Researcher: The target is a glyoxalase from Paenibacillus, with this sequence: MPDLNERTNKLYIKHAVGSRMLLDVSGTQKPFELAECPRGWSFVIEQVDAETVQQLKGCARDLNIFYFVEQPGHPVHKRWFYDKDIPQLHHNAETGCLTIEIDSMMEYNNEKV

The binder is a nanobody, starting from this sequence: QVQLQESGGGLVQAGGSLRLSCAASERIFSISALGWYRQAPGKEREFVATIMPNDRTYYADSVKGRFTISRDNAKNTVYLQMNSLKPEDTAVYYCAAHDLENPGDPDYWGQGTQVTVSS

Predicted structure:
Amino acid sequence: MPDLNERTNKLYIKHAVGSRMLLDVSGTQKPFELAECPRGWSFVIEQVDAETVQQLKGCARDLNIFYFVEQPGHPVHKRWFYDKDIPQLHHNAETGCLTIEIDSMMEYNNEKV
Amino acid sequence: QVQLQESGGGLVQAGGSLRLSCAASERIFSISALGWYRQAPGKEREFVATIMPNDRTYYADSVKGRFTISRDNAKNTVYLQMNSLKPEDTAVYYCAAHDLENPGDPDYWGQGTQVTVSS
Repeated sequence: MPDLNERTNKLYIKHAVGSRMLLDVSGTQKPFELAECPRGWSFVIEQVDAETVQQLKGCARDLNIFYFVEQPGHPVHKRWFYDKDIPQLHHNAETGCLTIEIDSMMEYNNEKV
Repeated sequence: QVQLQESGGGLVQAGGSLRLSCAASERIFSISALGWYRQAPGKEREFVATIMPNDRTYYADSVKGRFTISRDNAKNTVYLQMNSLKPEDTAVYYCAAHDLENPGDPDYWGQGTQVTVSS
């Protein structure tokens, strides 16, 4: 795997008002996992402190999650995750893992930026 | 290159209605959370309403039930229908676009349109 051409994962959790950034776990390391689940999709994010979790829970109804995958030679894969009601957030304080279950996703492509 | 152009402001009596429009470029319209903010004299700009590309809407508590934000994708235009207007709604209303894709959240702002609600 060439390090200089490796996939870049961008995961943003934003507040709907003003598209304000609440959590950014982007980078060449991928400290999160995305999987399908019965409710829709599940994000498991490593090492989220309790203060951040409390902030996210306090505005859970207004969360938007963006997951972009950038890879040289490929179009950017852009997905926007949201919940039609309220996402389910669970924090394991012992491991620091935050699980977010969310029921909706929209793929999009904006080649003209 | 990106332009947001508001229209529809004016003078209206309390209890009346007004519809604001905001025309956006195709590029900005397709990738942004579009919304309305307002600024009364001597106050900070405050959030009014936003609409996402998937038509989800969010409102400030002070306008819920009275204002409706909507979008027309064919015209790249966002509307703010303001009903049951009160004198405290008097402000310059700004259309804004918040980029959903970049971590720097670049903001695009219109020049504003005055709304004046008389008693």

Where do they meet?

Modeller: On target strands carrying Lys14, Phe66, Phe68, Lys78, Trp80 and Tyr82, and on nearby loops. The binder's CDR2 loop lies against Trp80 and Tyr82, while CDR3 reaches the phenylalanines and lysines. Numbering is sequential along each chain, not by an antibody scheme. All structures and binding effects here are computed, not measured.

Researcher: Call the best design so far the parent. What does the first trial, p.Leu100Ile/p.Asp107Ser in CDR3, do?

Modeller: It is predicted to strengthen binding greatly, and becomes the parent. Binder Leu100 touches target Phe66 and makes a backbone hydrogen bond to Lys14. Ile100 lacks that bond but nestles among the target's Phe66, Trp80 and Tyr108, rings that suit a hydrophobic side chain. Binder position 107 has no lasting contact before or after. The swaps come together, so neither can take the credit.

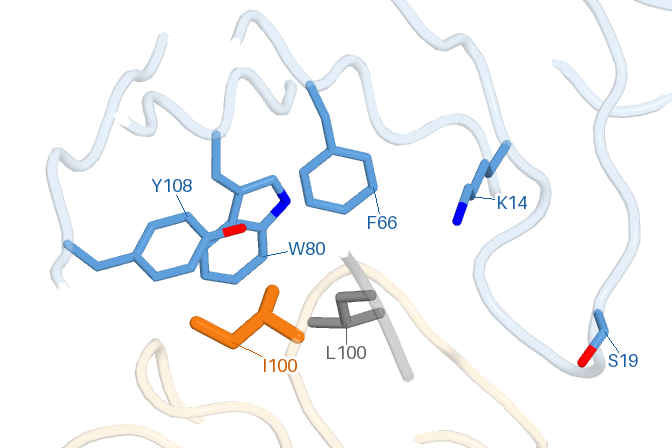
The swap p.Leu100Ile, with the old side chain gray, the new one orange, and target residues including Phe66, Trp80 and Tyr108 blue. Dashes in these pictures mark polar contacts in a single prediction; only those that persist from model to model count as bonds in the text.

Researcher: What about p.Arg27Ser in CDR1?

Modeller: Predicted binding is about the same, so the parent stays. Binder Arg27 hydrogen-bonds to the backbone of target Glu111 and rests against Val113, whereas serine makes no stable contact. Those interactions apparently contribute little.

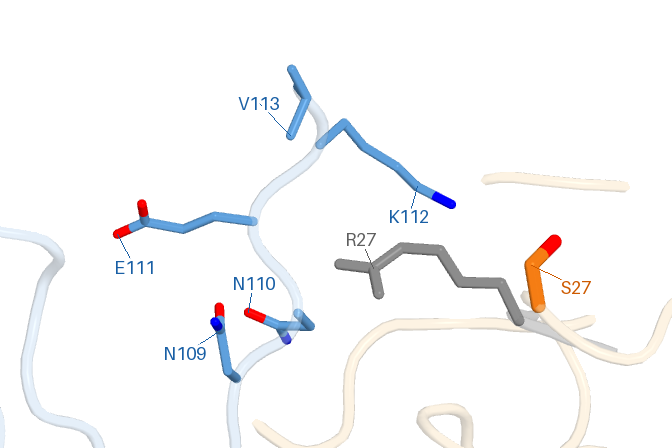
The swap p.Arg27Ser, with target Glu111 and Val113.

Researcher: And p.Glu101Asp/p.Pro103Leu in CDR3?

Modeller: The pair is predicted to weaken binding and is dropped. The shorter Asp101 keeps the salt bridge to target Lys78 but loses the hydrogen bond to Asn110. Leu103 touches target Ala16 as proline does, but gives up the backbone-to-backbone bond with Ser19. Either swap could be responsible.

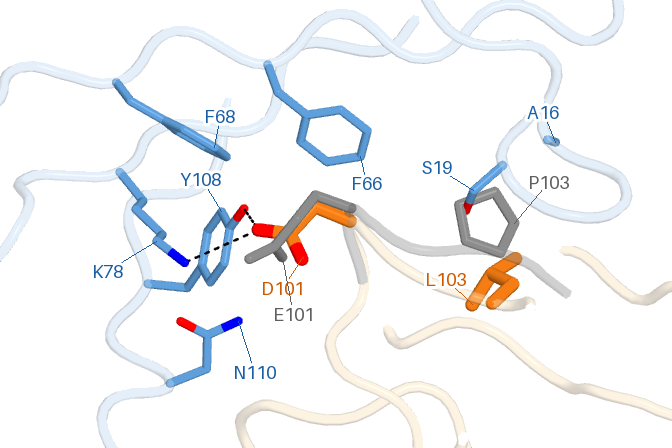
The swaps p.Glu101Asp/p.Pro103Leu, with target Ala16, Ser19, Lys78 and Asn110.

Researcher: How does p.Glu101Tyr fare?

Modeller: It is predicted to impair binding. Binder Glu101 lies along target Phe66, Phe68 and Tyr108, pairs its charge with Lys78, and hydrogen-bonds to Tyr108 and Asn110. Tyrosine still finds aromatic neighbours, but the salt bridge and those hydrogen bonds disappear, and the binder shifts. Ring packing seems a poor substitute for the acid's interactions.

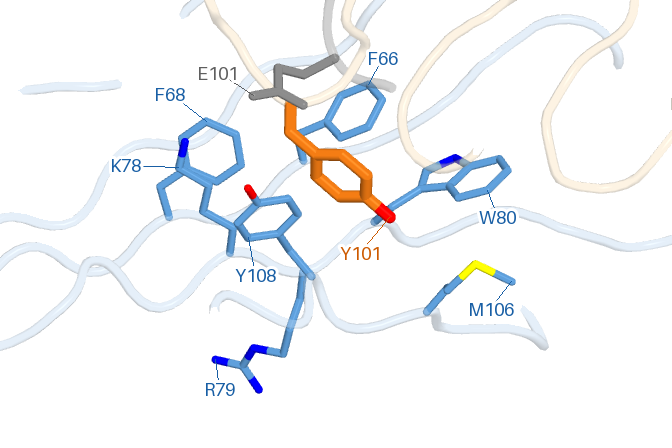
The swap p.Glu101Tyr, with target Phe68, Lys78, Trp80 and Tyr108.

Researcher: What does p.Glu101Asp do alone?

Modeller: This swap is predicted to weaken binding, so glutamate stays. Aspartate keeps the same partners, but its neighbours suffer: binder Asn102 loses its hydrogen bond to target Lys14, and binder Pro103 loses its Ala16 contact and its bond to the Ser19 backbone. Perhaps the loop must adjust to let a shorter acid reach.

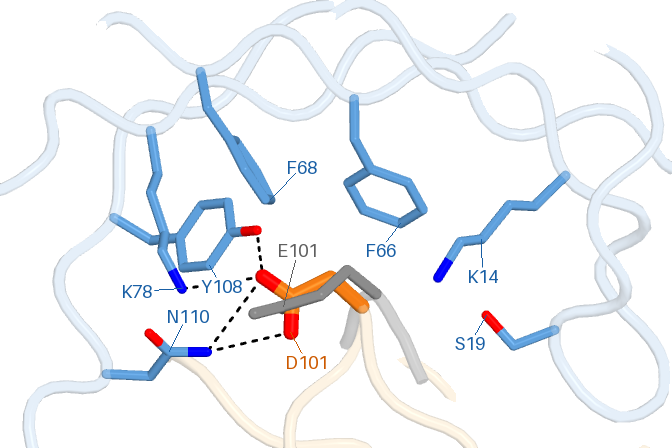
The swap p.Glu101Asp, with target Lys14, Ser19, Lys78 and Asn110.

Researcher: What happens with p.Asn54Asp/p.Ile100Tyr, spanning CDR2 and CDR3?

Modeller: Together they are predicted to impair binding severely. In the parent, Asn54 rests on target Trp80 and Tyr82, and Ile100 also touches Trp80. The variant cannot be placed reliably, so its contacts are unknown. A charge beside those rings or extra bulk at 100 might be unwelcome, but this trial cannot separate them.

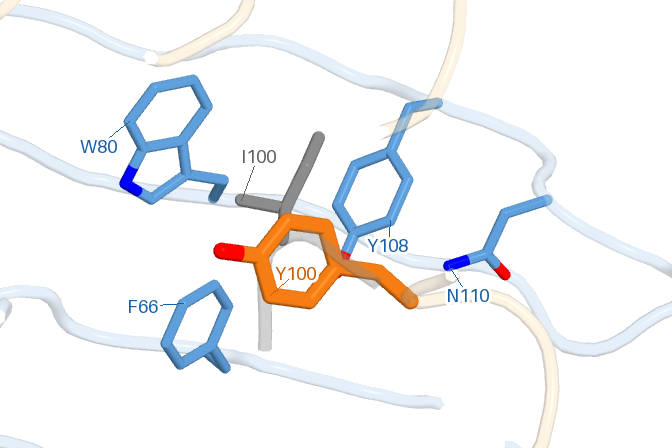
The swap p.Ile100Tyr, with the variant laid onto the parent's pose beside target Phe66, Trp80 and Tyr108.

Researcher: And p.Glu101Asp/p.Ser107Leu?

Modeller: That combination is predicted to weaken binding. Asp101 loses the bond to target Asn110, and binder residues 102 and 103 show the same losses as with aspartate alone. Leu107 only grazes target Lys112, where serine has no regular partner. The aspartate could account for the result without any effect from leucine.

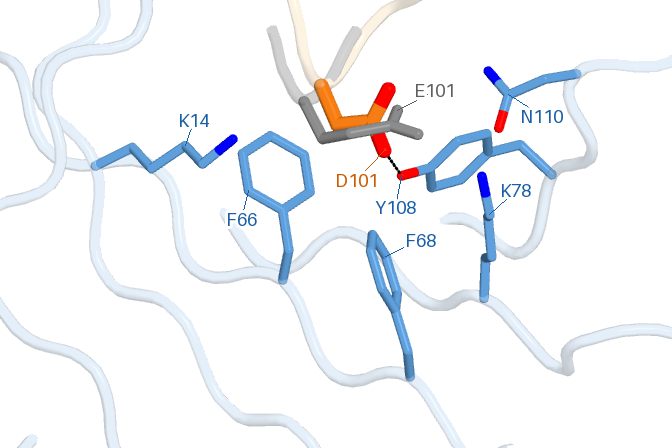
The swap p.Glu101Asp, with target Lys78, Tyr108 and Asn110.

Researcher: How about p.Arg56Met/p.Ile100Met?

Modeller: These swaps are predicted to weaken binding sharply. The parent's Arg56, in CDR2, hydrogen-bonds to the target backbone at Asp83 and Lys84, which a methionine side chain cannot do. Position 100 also loses its branched shape. No trustworthy arrangement of the complex emerges, so contacts cannot settle the cause.

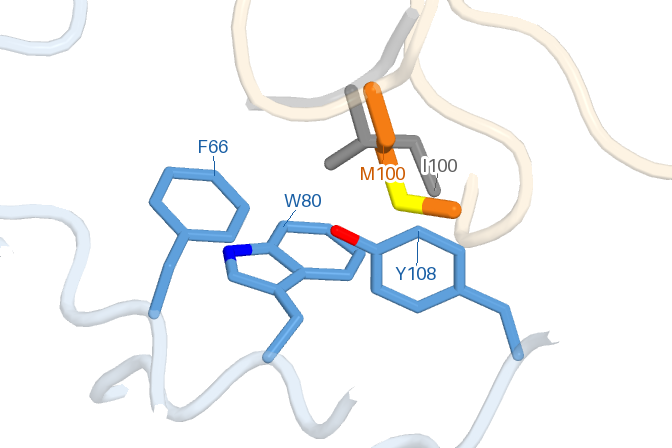
The swap p.Ile100Met, with target Phe66, Trp80 and Tyr108.

Researcher: And p.Ile100Met by itself?

Modeller: Even alone, it is predicted to impair binding greatly. Methionine keeps target Trp80 and Tyr108 but loses Phe66, and contacts elsewhere are both gained and lost. A flexible, unbranched chain may fit these rings less snugly. This swap could explain the previous result, leaving the importance of binder Arg56 open.

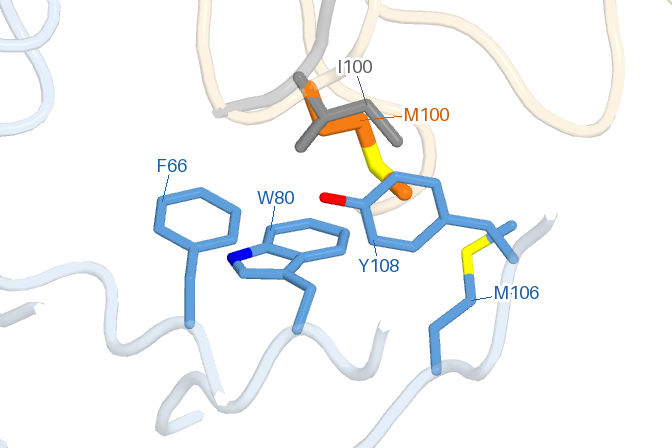
The swap p.Ile100Met, with target Phe66, Trp80, Met106 and Tyr108.

Researcher: What does p.Pro103His do?

Modeller: It is predicted to improve binding and is carried into the new parent. Proline leans on target Ala16, whereas histidine hydrogen-bonds to that residue's backbone, although the backbone-to-backbone bond with Ser19 goes. Binder Asp99 also gains a hydrogen bond to target Asn110, and Ile100 reaches target Met106. A polar side chain may suit this stretch of backbone, and removing proline may let CDR3 settle.

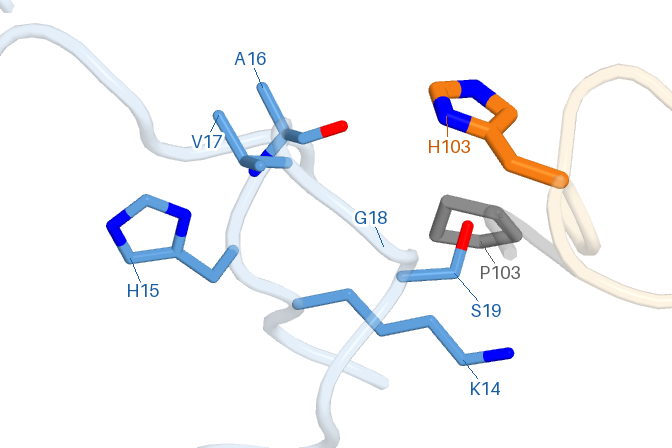
The swap p.Pro103His, with target residues Lys14 through Ser19.

Researcher: How does p.Glu101Asp behave in this parent?

Modeller: Again it is predicted to weaken binding. The salt bridge survives, but a backbone bond to target Ser19 is lost, along with the new contacts of binder Asp99 and Ile100. Length appears to matter even when charge is preserved.

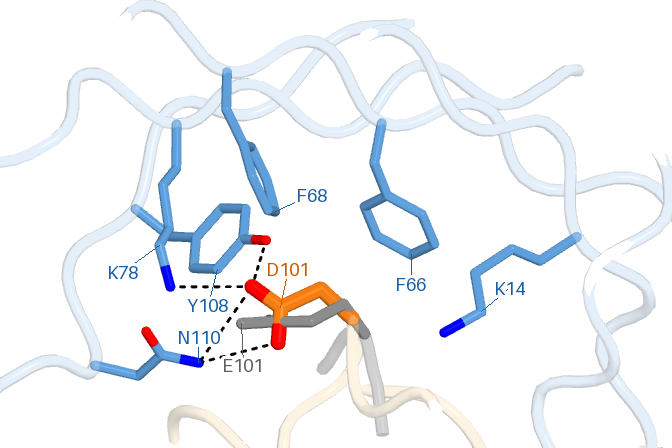
The swap p.Glu101Asp, with target Phe66, Phe68, Lys78 and Tyr108.

Researcher: What about p.Asn54Phe in CDR2?

Modeller: The swap is predicted to impair binding severely. Asparagine sits against target Trp80 and Tyr82, but with phenylalanine the binder has no dependable placement. There may be too little room for a ring, however compatible its chemistry looks.

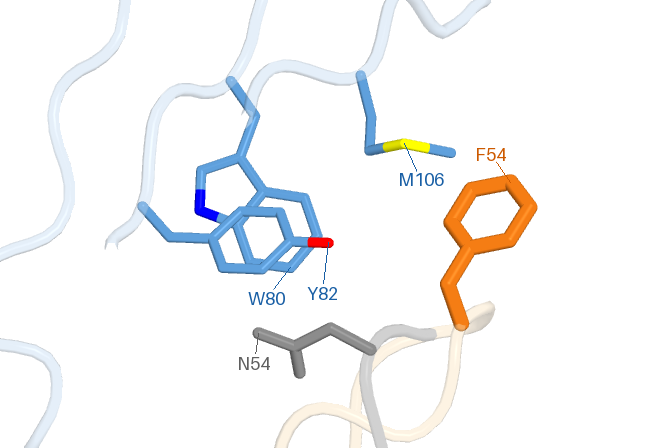
The swap p.Asn54Phe, with target Trp80, Tyr82 and Met106.

Researcher: And p.Asn54Ser?

Modeller: Serine is predicted to weaken binding, though less than phenylalanine. It touches target Trp80 and Tyr82 just as asparagine does, so the contacts do not explain the loss. It may simply cover the rings less fully.

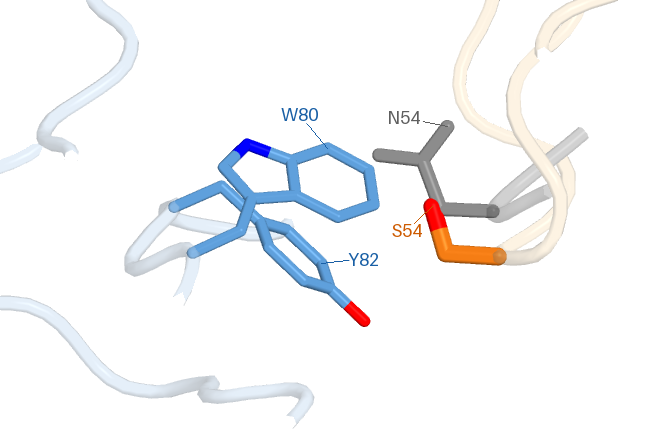
The swap p.Asn54Ser, with target Trp80 and Tyr82.

Researcher: What comes of the neighbouring swap, p.Pro53Val?

Modeller: It is predicted to weaken binding greatly. Both residues touch target Trp80 and Met106, and binder Asn102 even gains contact with target Ser19, so the contacts offer no explanation. Proline's restricted backbone may hold CDR2 in a useful shape.

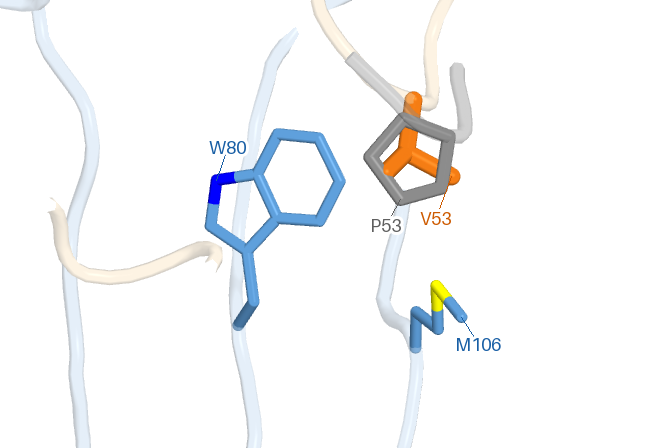
The swap p.Pro53Val, with target Trp80 and Met106.

Researcher: Back in CDR3, how does p.Ile100Pro fare?

Modeller: Proline there is predicted to impair binding heavily. It retains target Phe66 and Tyr108 but no longer reaches Trp80 or Met106. Its compact ring probably cannot span the patch, and may also distort the loop.

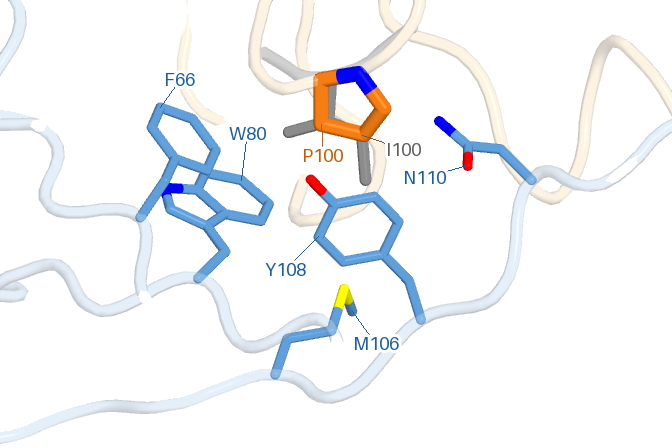
The swap p.Ile100Pro, with target Phe66, Trp80, Met106 and Tyr108.

Researcher: And p.Ile100Leu?

Modeller: Restoring leucine is predicted to strengthen binding, and this becomes the parent. It keeps target Phe66, Trp80 and Tyr108, while the Met106 contact and the bond from binder Asp99 to target Asn110 drop away, so contacts do not explain the gain. The result hints that p.Asp107Ser drove the first trial's improvement, although that swap is never isolated and position 103 has since changed.

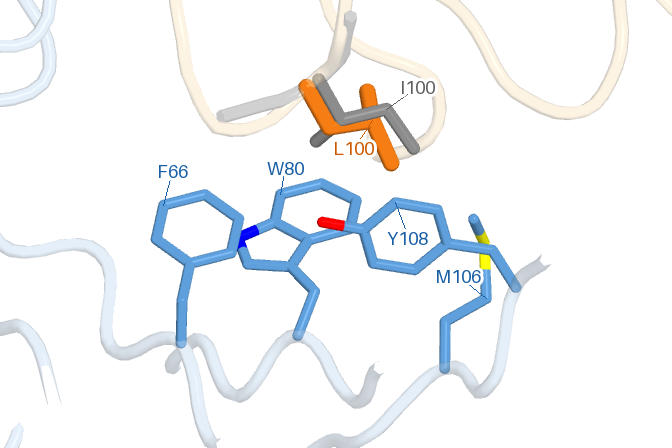
The swap p.Ile100Leu, with target Phe66, Trp80, Met106 and Tyr108.

Researcher: What about p.Ile31Gln/p.Glu101Leu, in CDR1 and CDR3?

Modeller: The pair is predicted to impair binding and is not kept. Gln31 loses isoleucine's contact with target Asn110. Leu101 still touches target Tyr108 but cannot form the Lys78 salt bridge or glutamate's side-chain hydrogen bonds, and the binder moves. Losing the acid is a plausible cause, though both swaps may contribute.

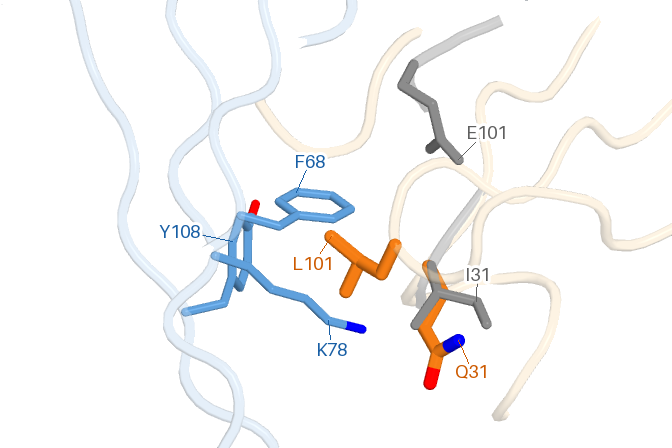
The swaps p.Ile31Gln/p.Glu101Leu, with the old binder laid onto the new pose beside target Phe68, Lys78 and Tyr108.

Researcher: Which design is best overall?

Modeller: The one carrying p.Pro103His/p.Asp107Ser relative to the start, with leucine back at 100. It is predicted to bind far more strongly than the starting design, and its interface is modelled with moderate confidence. Its sequence is: QVQLQESGGGLVQAGGSLRLSCAASERIFSISALGWYRQAPGKEREFVATIMPNDRTYYADSVKGRFTISRDNAKNTVYLQMNSLKPEDTAVYYCAAHDLENHGDPSYWGQGTQVTVSS

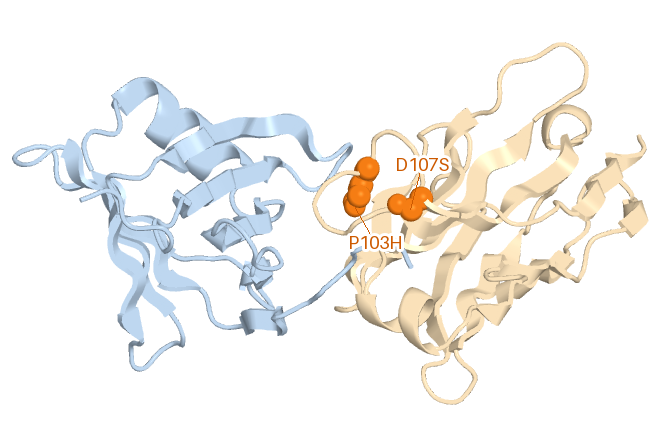
The whole final complex, with the target pale blue, the binder pale orange, and side chains that differ from the start as orange spheres.

Researcher: So what does this target want from a binder?

Modeller: In CDR3, the predictions favor a branched hydrophobic residue at 100, leucine ahead of isoleucine, against target Phe66, Trp80 and Tyr108. At 101 they favor glutamate, which seems to have both the charge and the reach for target Lys78. Histidine is preferred to proline at 103, although in the best design it simply rests against target Ser19. Serine at 107 has only indirect support.

In CDR2, they favor keeping Pro53 and Asn54 against target Trp80, while Arg27 in CDR1 appears dispensable. They argue against methionine or proline at binder position 100, a shorter or uncharged residue at 101, valine at 53, and either a bulky ring or a small serine at 54.